Q: What is the target, and where does the binder sit on it?

A: It is a bacterial DNA-deoxyinosine glycosylase, a DNA repair enzyme. The site spans a helix bearing hydrophobic and positively charged side chains, a neighboring strand and nearby loops. All structures and binding effects here are computed, so they are plausible estimates rather than measurements.

Q: Here is the target: MPIEYTHVVQPFEPFYDSDSTVLILGSLPSVKSRETGFFYGNKQNRFWKVLMAIFEPEIAAGAPLTIEEKKSFLKRHHIALFDSIKECNIRGFSDSSITDVVPSTPEIEKILAETKVNKIILNGMTAAKYFYRYWKQNDQMAIKFDNRKEITTKINQPKQKFLLYELPSTSSANASYSLEELIKSRKACFQKL

And the starting 63-residue minibinder: MEKPLAEMTLEEFWDYVFEKLDEIEAENAAETGSGEPTKETEHRLFDVMYDLMDEYEAAKAAQ

How do they meet?

A: The binder's first helix faces the target's Lys129, Tyr132 and Arg133. Its second covers the target's Met125, Ala128 and Glu166, while that helix's beginning and the preceding loop reach Ser176 and Tyr177. Every edit is to the binder, and each candidate is made from the working design, the best so far.

Q: I'm tempted to drop the candidate with aspartate 15 to glutamate, phenylalanine 18 to proline and aspartate 54 to methionine. Would I miss a better binder?

A: No, predicted binding falls sharply, and the binder cannot be placed reliably. Originally, Asp15 forms a salt bridge with the target's Arg133, and Phe18 rests against Lys129, Tyr130 and Arg133. Proline may disrupt the first helix.

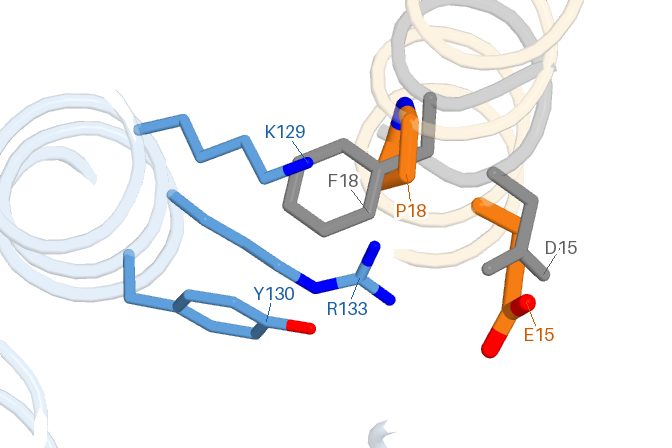
Phenylalanine 18 to proline and aspartate 15 to glutamate, overlaid on the earlier pose, with old side chains gray, new ones orange and the target's Lys129, Tyr130 and Arg133 blue. These views use one predicted model apiece and draw its polar contacts as dashes; only those that persist from model to model count as bonds in the text.

Q: How does aspartate 15 to glutamate, threonine 38 to asparagine and phenylalanine 46 to valine stack up against the working design?

A: Roughly level in predicted binding, so nothing is adopted. Glu15 only grazes the target's Arg133, and Val46 keeps Glu166 but loses Met125 and Ala128. The binder's Tyr50 also loses its hydrogen bond to Glu166. The contacts don't explain why this costs so little.

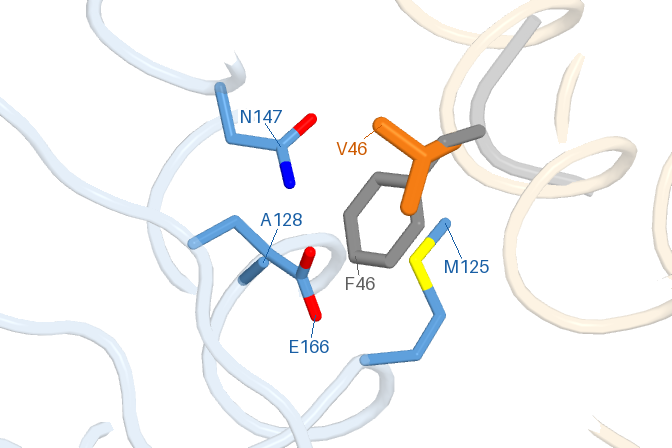
Phenylalanine 46 to valine, beside the target's Met125, Ala128 and Glu166.

Q: Does phenylalanine 18 to lysine with glutamate 42 to phenylalanine improve or worsen binding?

A: It worsens predicted binding greatly. Lys18 leaves the target's Lys129 and Arg133, plausibly repelled by their like charge. Phe42 trades a hydrogen bond with the target's Tyr177 for contact with Leu167 and Pro168.

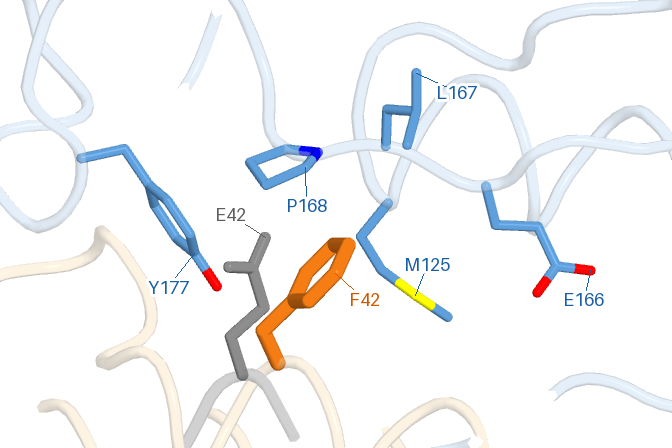
Glutamate 42 to phenylalanine, near the target's Leu167, Pro168 and Tyr177.

Q: Would I miss a better binder by skipping aspartate 15 to glutamate, methionine 53 to valine and aspartate 54 to tryptophan?

A: No, expect much weaker binding. The shorter Val53 loses methionine's contact with the target's Tyr132, as does the binder's Tyr50. Trp54 merely brushes the target's Lys149, and Glu15 finds no lasting partner. Uncovering Tyr132 may be part of the cost.

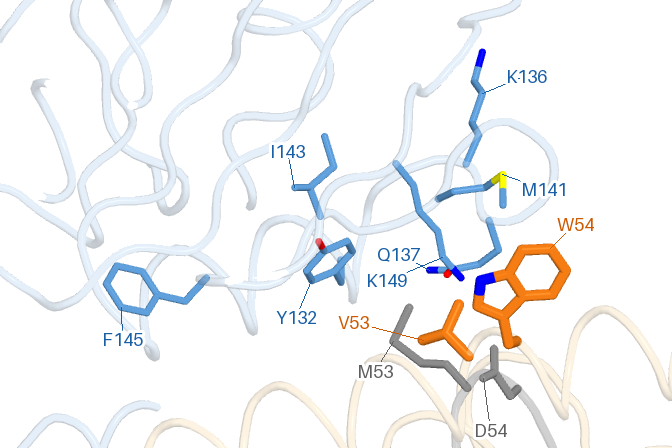
Methionine 53 to valine and aspartate 54 to tryptophan, near the target's Tyr132, Gln137 and Lys149.

Q: Where does histidine 43 to tyrosine, leucine 45 to isoleucine and methionine 53 to phenylalanine stand?

A: Behind the working design in predicted binding. Tyr43 has no stable contact, and Ile45 still meets the target's Met125. Phe53 leaves the target's Tyr132 for Lys136 and Met141, while the binder's Met49 loses Met125 and Lys129. A rigid ring may fit less well than flexible methionine.

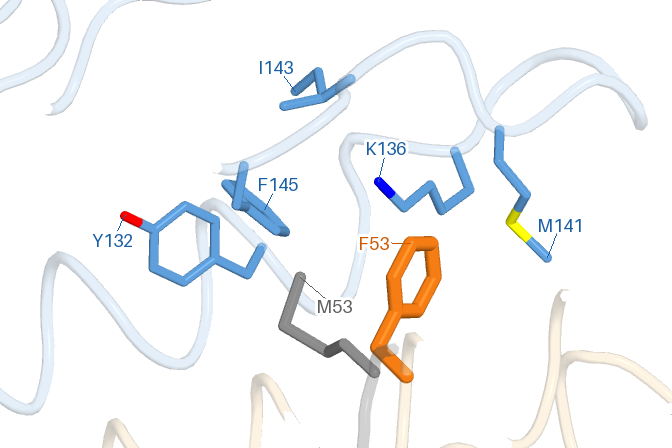
Methionine 53 to phenylalanine, among the target's Tyr132, Lys136 and Met141.

Q: Does lysine 39 to valine with tyrosine 50 to leucine help or hurt?

A: It hurts predicted binding badly. Val39 stays against the target's Ser176 and Tyr177 but cannot form lysine's salt bridge with Glu181. Leu50 loses the target's Tyr132 and, lacking a hydroxyl, the hydrogen bond to Glu166. Either edit could be responsible.

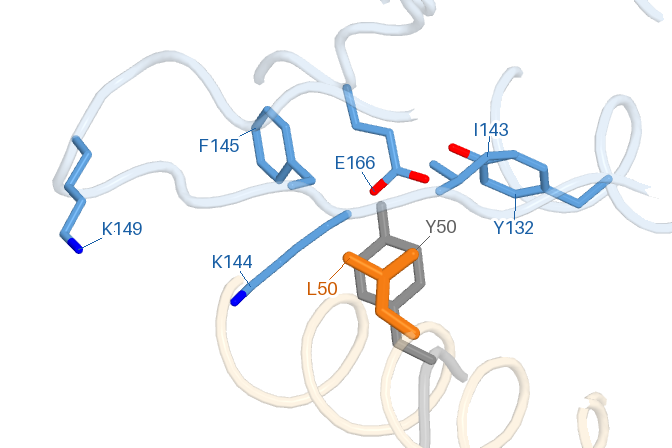
Tyrosine 50 to leucine, near the target's Tyr132, Phe145 and Glu166.

Q: Suppose I drop leucine 10 to lysine, aspartate 15 to phenylalanine and phenylalanine 18 to tyrosine. Is that a loss?

A: No, predicted binding is far poorer, with no dependable placement. Leu10 previously touches the target's Gln137. Adding a positive charge and removing a negative one plausibly suits the helix facing the target's Arg133 poorly.

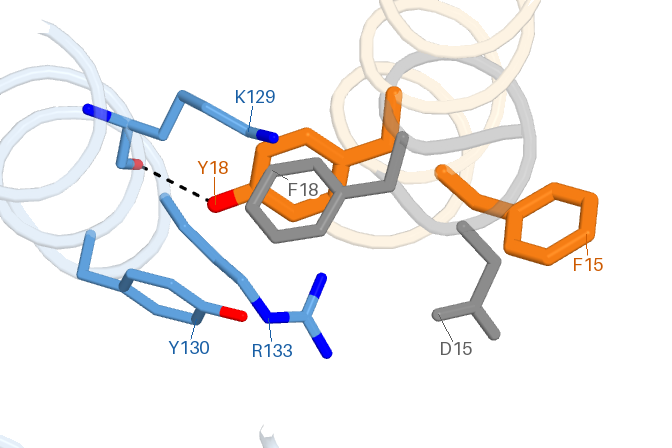
Phenylalanine 18 to tyrosine and aspartate 15 to phenylalanine, with the target's Lys129, Tyr130 and Arg133.

Q: How does aspartate 15 to methionine with phenylalanine 46 to tryptophan compare?

A: Far behind in predicted binding. Met15 gives up the salt bridge to the target's Arg133. Trp46 keeps the target's Met125 and Glu166 but loses Ala128, perhaps because the double ring is too bulky. New hydrogen bonds from the binder's Glu36 to the target's backbone apparently don't compensate.

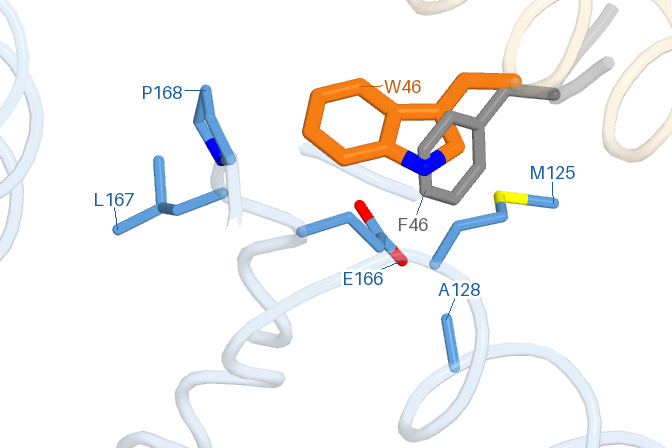
Phenylalanine 46 to tryptophan, beside the target's Met125, Ala128 and Glu166.

Q: Can you tell me whether leucine 10 to aspartate, phenylalanine 18 to aspartate and leucine 45 to tryptophan improves or worsens binding?

A: It improves predicted binding, and all three edits enter the working design. Asp18 replaces ring packing with salt bridges to the target's Lys129 and Arg133. Trp45 keeps the target's Met125 and extends to Lys129, while Asp10 lets go of Gln137. The binder's Pro37 and Glu42 now meet Met125 too, though Met49 leaves it. Matching charges and broader packing probably help, but no edit is tested alone.

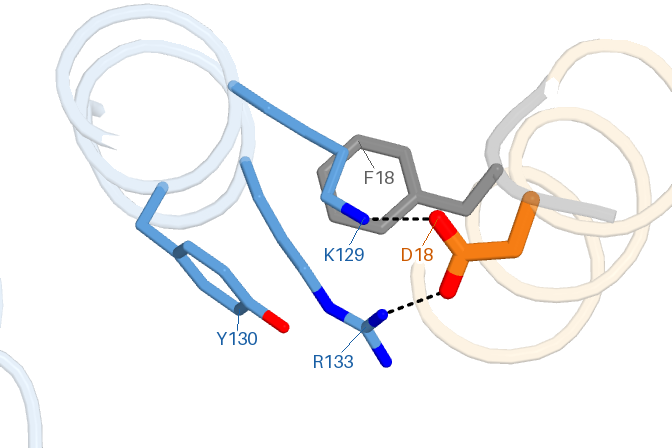
Phenylalanine 18 to aspartate, facing the target's Lys129, Tyr130 and Arg133.

Q: I'm inclined to skip aspartate 15 to proline, aspartate 18 to glutamate and phenylalanine 46 to isoleucine. Would I miss anything?

A: No, predicted binding drops steeply, and the pose becomes uncertain. Glu18 preserves the charge that pairs with the target's Lys129 and Arg133, but Pro15 may distort its helix, and Ile46 removes the ring beside the target's Ala128. Their effects cannot be separated.

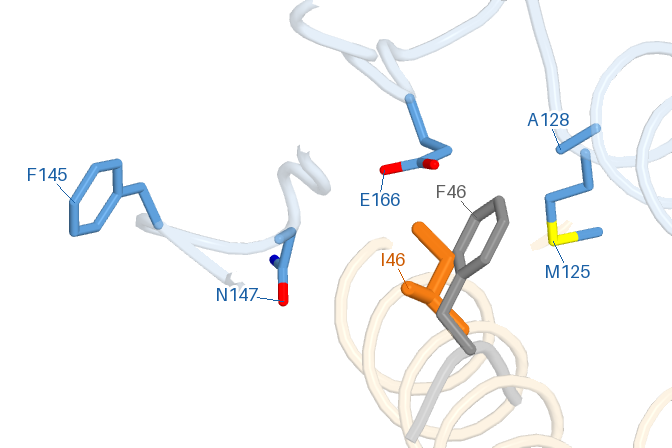
Phenylalanine 46 to isoleucine, with the target's Met125, Ala128, Phe145 and Glu166.

Q: How does leucine 21 to serine, proline 37 to arginine and tryptophan 45 to isoleucine stack up?

A: Well behind, with much weaker binding expected. Arg37 still touches the target's Met125 but loses proline's backbone hydrogen bond to Ser176, and neighboring Glu36 leaves the target's Ala173. Ile45 and Ser21 both fall short of the target's Lys129. Proline may hold this loop in a useful shape.

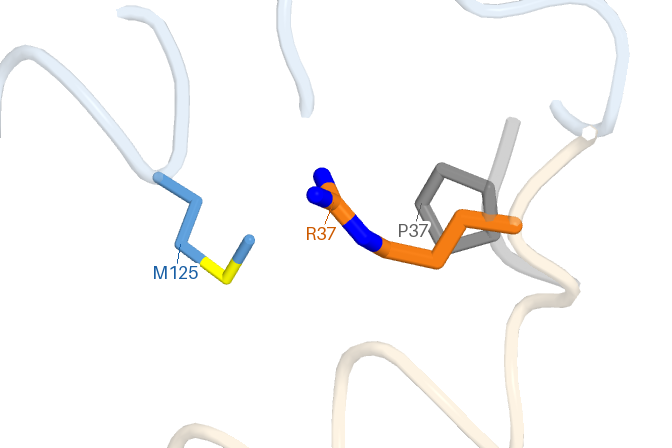
Proline 37 to arginine, next to the target's Met125.

Q: Is leucine 21 to phenylalanine with glutamate 42 to leucine better or worse?

A: Much worse for predicted binding. Phe21 reaches the target's Met125, but Leu42 moves from Met125 and Phe145 to Tyr177. The binder's Pro37 also loses Met125, and Asp18 its bridge to Arg133. The added hydrophobic groups seem to displace existing contacts.

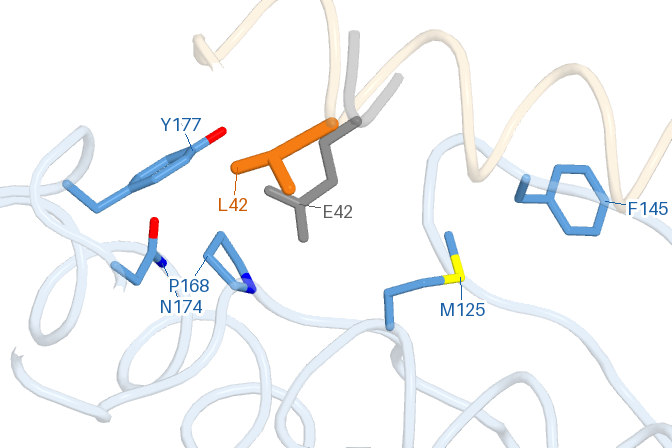
Glutamate 42 to leucine, near the target's Met125, Phe145 and Tyr177.

Q: Would dropping tryptophan 14 to glutamine, lysine 39 to asparagine and glutamate 42 to valine cost me a better binder?

A: No, predicted binding declines drastically, and no trustworthy complex emerges. The edits remove the ring against the target's Tyr132 and Arg133, the charge paired with Glu181, and a long side chain beside Met125. Stripping several footholds at once is probably too much.

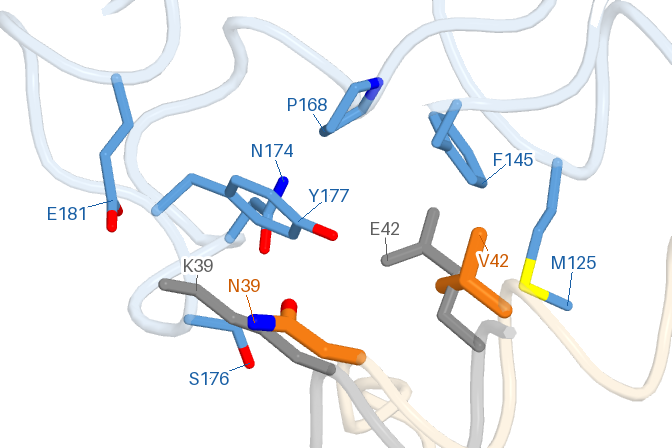
Lysine 39 to asparagine and glutamate 42 to valine, with the target's Met125, Tyr177 and Glu181.

Q: Where does lysine 39 to tryptophan with aspartate 47 to arginine land?

A: Far behind the working design in predicted binding. Trp39 keeps the target's Tyr177 but loses Ser176 and the Glu181 salt bridge. Arg47 reverses the charge that pairs with the target's Lys144 and only skims Phe145. The broken charge pairs are a likely cause.

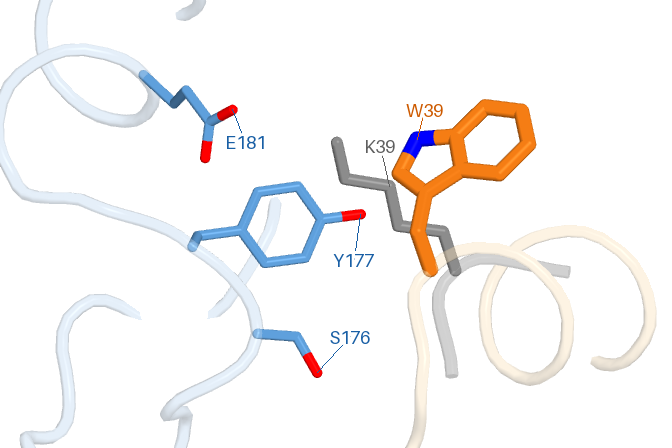
Lysine 39 to tryptophan, beside the target's Ser176, Tyr177 and Glu181.

Q: Does lysine 39 to proline, tryptophan 45 to methionine and tyrosine 50 to leucine improve or worsen binding?

A: It worsens predicted binding substantially. Pro39 cannot pair with the target's Glu181, and Met45 loses Lys129. Leu50 still touches the target's Tyr132 and Glu166 but forfeits its hydrogen bonds to both. The binder's Asp18 also loses Arg133. Nonpolar contact alone appears insufficient here.

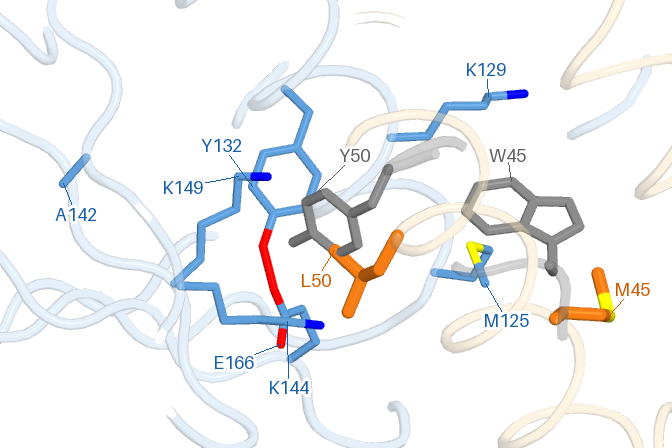
Tyrosine 50 to leucine and tryptophan 45 to methionine, with the target's Met125, Lys129, Tyr132 and Glu166.

Q: I'm tempted to drop phenylalanine 46 to tyrosine with tyrosine 50 to histidine. Would I miss a better binder?

A: Yes, keep it; it is predicted to bind better, and both edits join the working design. Tyr46 retains the target's Met125, Ala128 and Glu166, though not Phe145. His50 keeps its hydrogen bond to the target's Glu166 and still lies against Tyr132, while releasing Ala142, Lys144 and the bond to Tyr132. The polar rings may suit Glu166's surroundings, but the contacts don't clearly explain the gain.

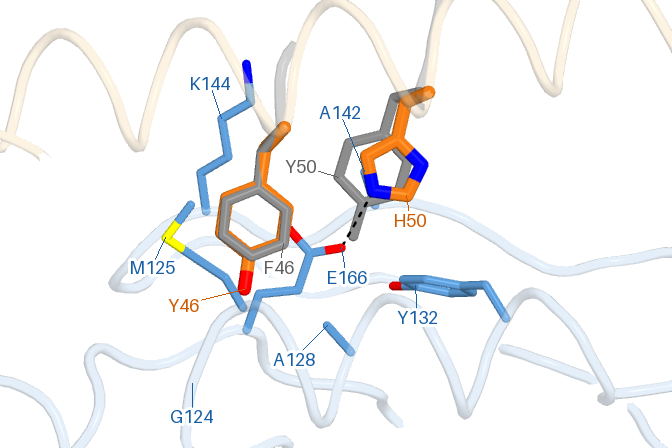
Tyrosine 50 to histidine and phenylalanine 46 to tyrosine, near the target's Met125, Ala128, Tyr132 and Glu166.

Q: How does threonine 38 to tryptophan with tyrosine 46 to histidine compare?

A: Far behind in predicted binding. Trp38, like threonine, only grazes the target's Ser176. His46 gains a hydrogen bond to the target's Glu166 but loses Ala128. The binder shifts, and its loop residues Glu36 and Pro37 leave Ala173 and Met125, which may outweigh the new bond.

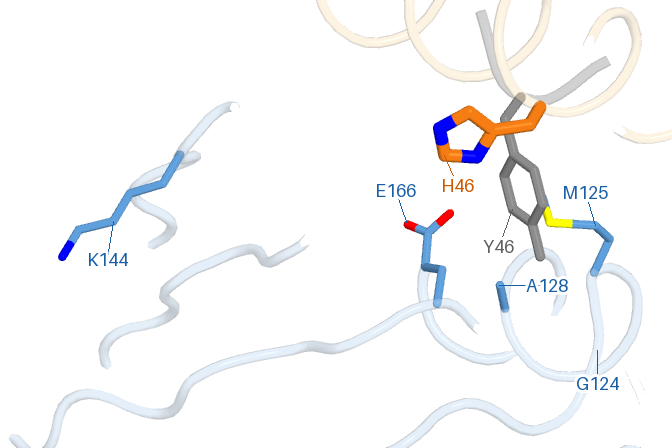
Tyrosine 46 to histidine, beside the target's Met125, Ala128 and Glu166.

Q: Does tryptophan 14 to leucine, aspartate 15 to glutamine and lysine 39 to tyrosine help or hurt?

A: It hurts predicted binding severely. Leu14 loses the target's Tyr132 and scarcely reaches Arg133, and Gln15 makes no lasting contact. Tyr39 gains a backbone hydrogen bond to the target's Ser176 but loses Glu181. The binder's His50 also leaves Tyr132, suggesting a looser fit around that ring.

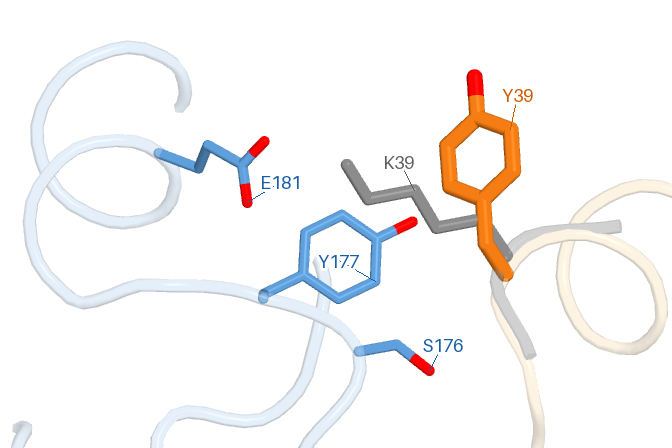
Lysine 39 to tyrosine, near the target's Ser176, Tyr177 and Glu181.

Q: Which design is best overall?

A: The one carrying leucine 10 to aspartate, phenylalanine 18 to aspartate, leucine 45 to tryptophan, phenylalanine 46 to tyrosine and tyrosine 50 to histidine. It is predicted to bind far better than the start, with a confidently modelled interface.

Its sequence is: MEKPLAEMTDEEFWDYVDEKLDEIEAENAAETGSGEPTKETEHRWYDVMHDLMDEYEAAKAAQ

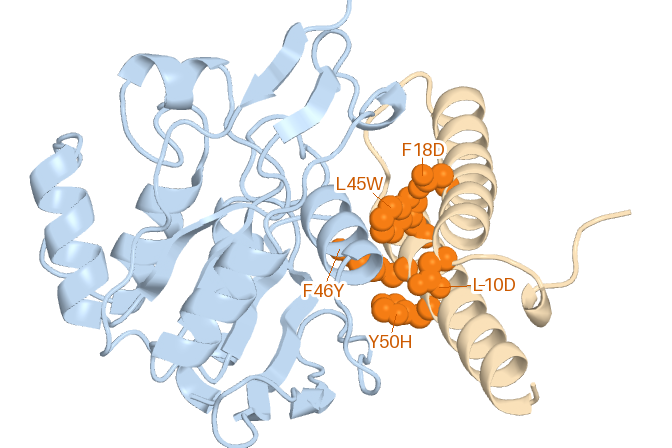
The whole final complex, with the target pale blue, the binder pale orange and side chains that differ from the start as orange spheres.

Q: What does this target want from a binder?

A: The predictions favor a hydrophobic and aromatic center flanked by complementary charges, though edits come in groups, so each preference is an inference. On the first helix, they favor Trp14 against the target's Tyr132 and Arg133, and acidic Asp18 between Lys129 and Arg133. Near the loop, they favor Pro37 and Glu42 beside the target's Met125, and positive Lys39 paired with Glu181.

Along the second helix, they favor broad Trp45 across the target's Met125 and Lys129, Tyr46 over Ala128, a hydrogen-bonding ring like His50 at Glu166, and flexible Met49 and Met53 against Tyr132.

They disfavor proline within the first helix, positive charge facing the target's Lys129 and Arg133, hydrophobic replacements for the binder's Glu42 or His50, and giving up its Lys39, whose replacement always accompanies much weaker predicted binding.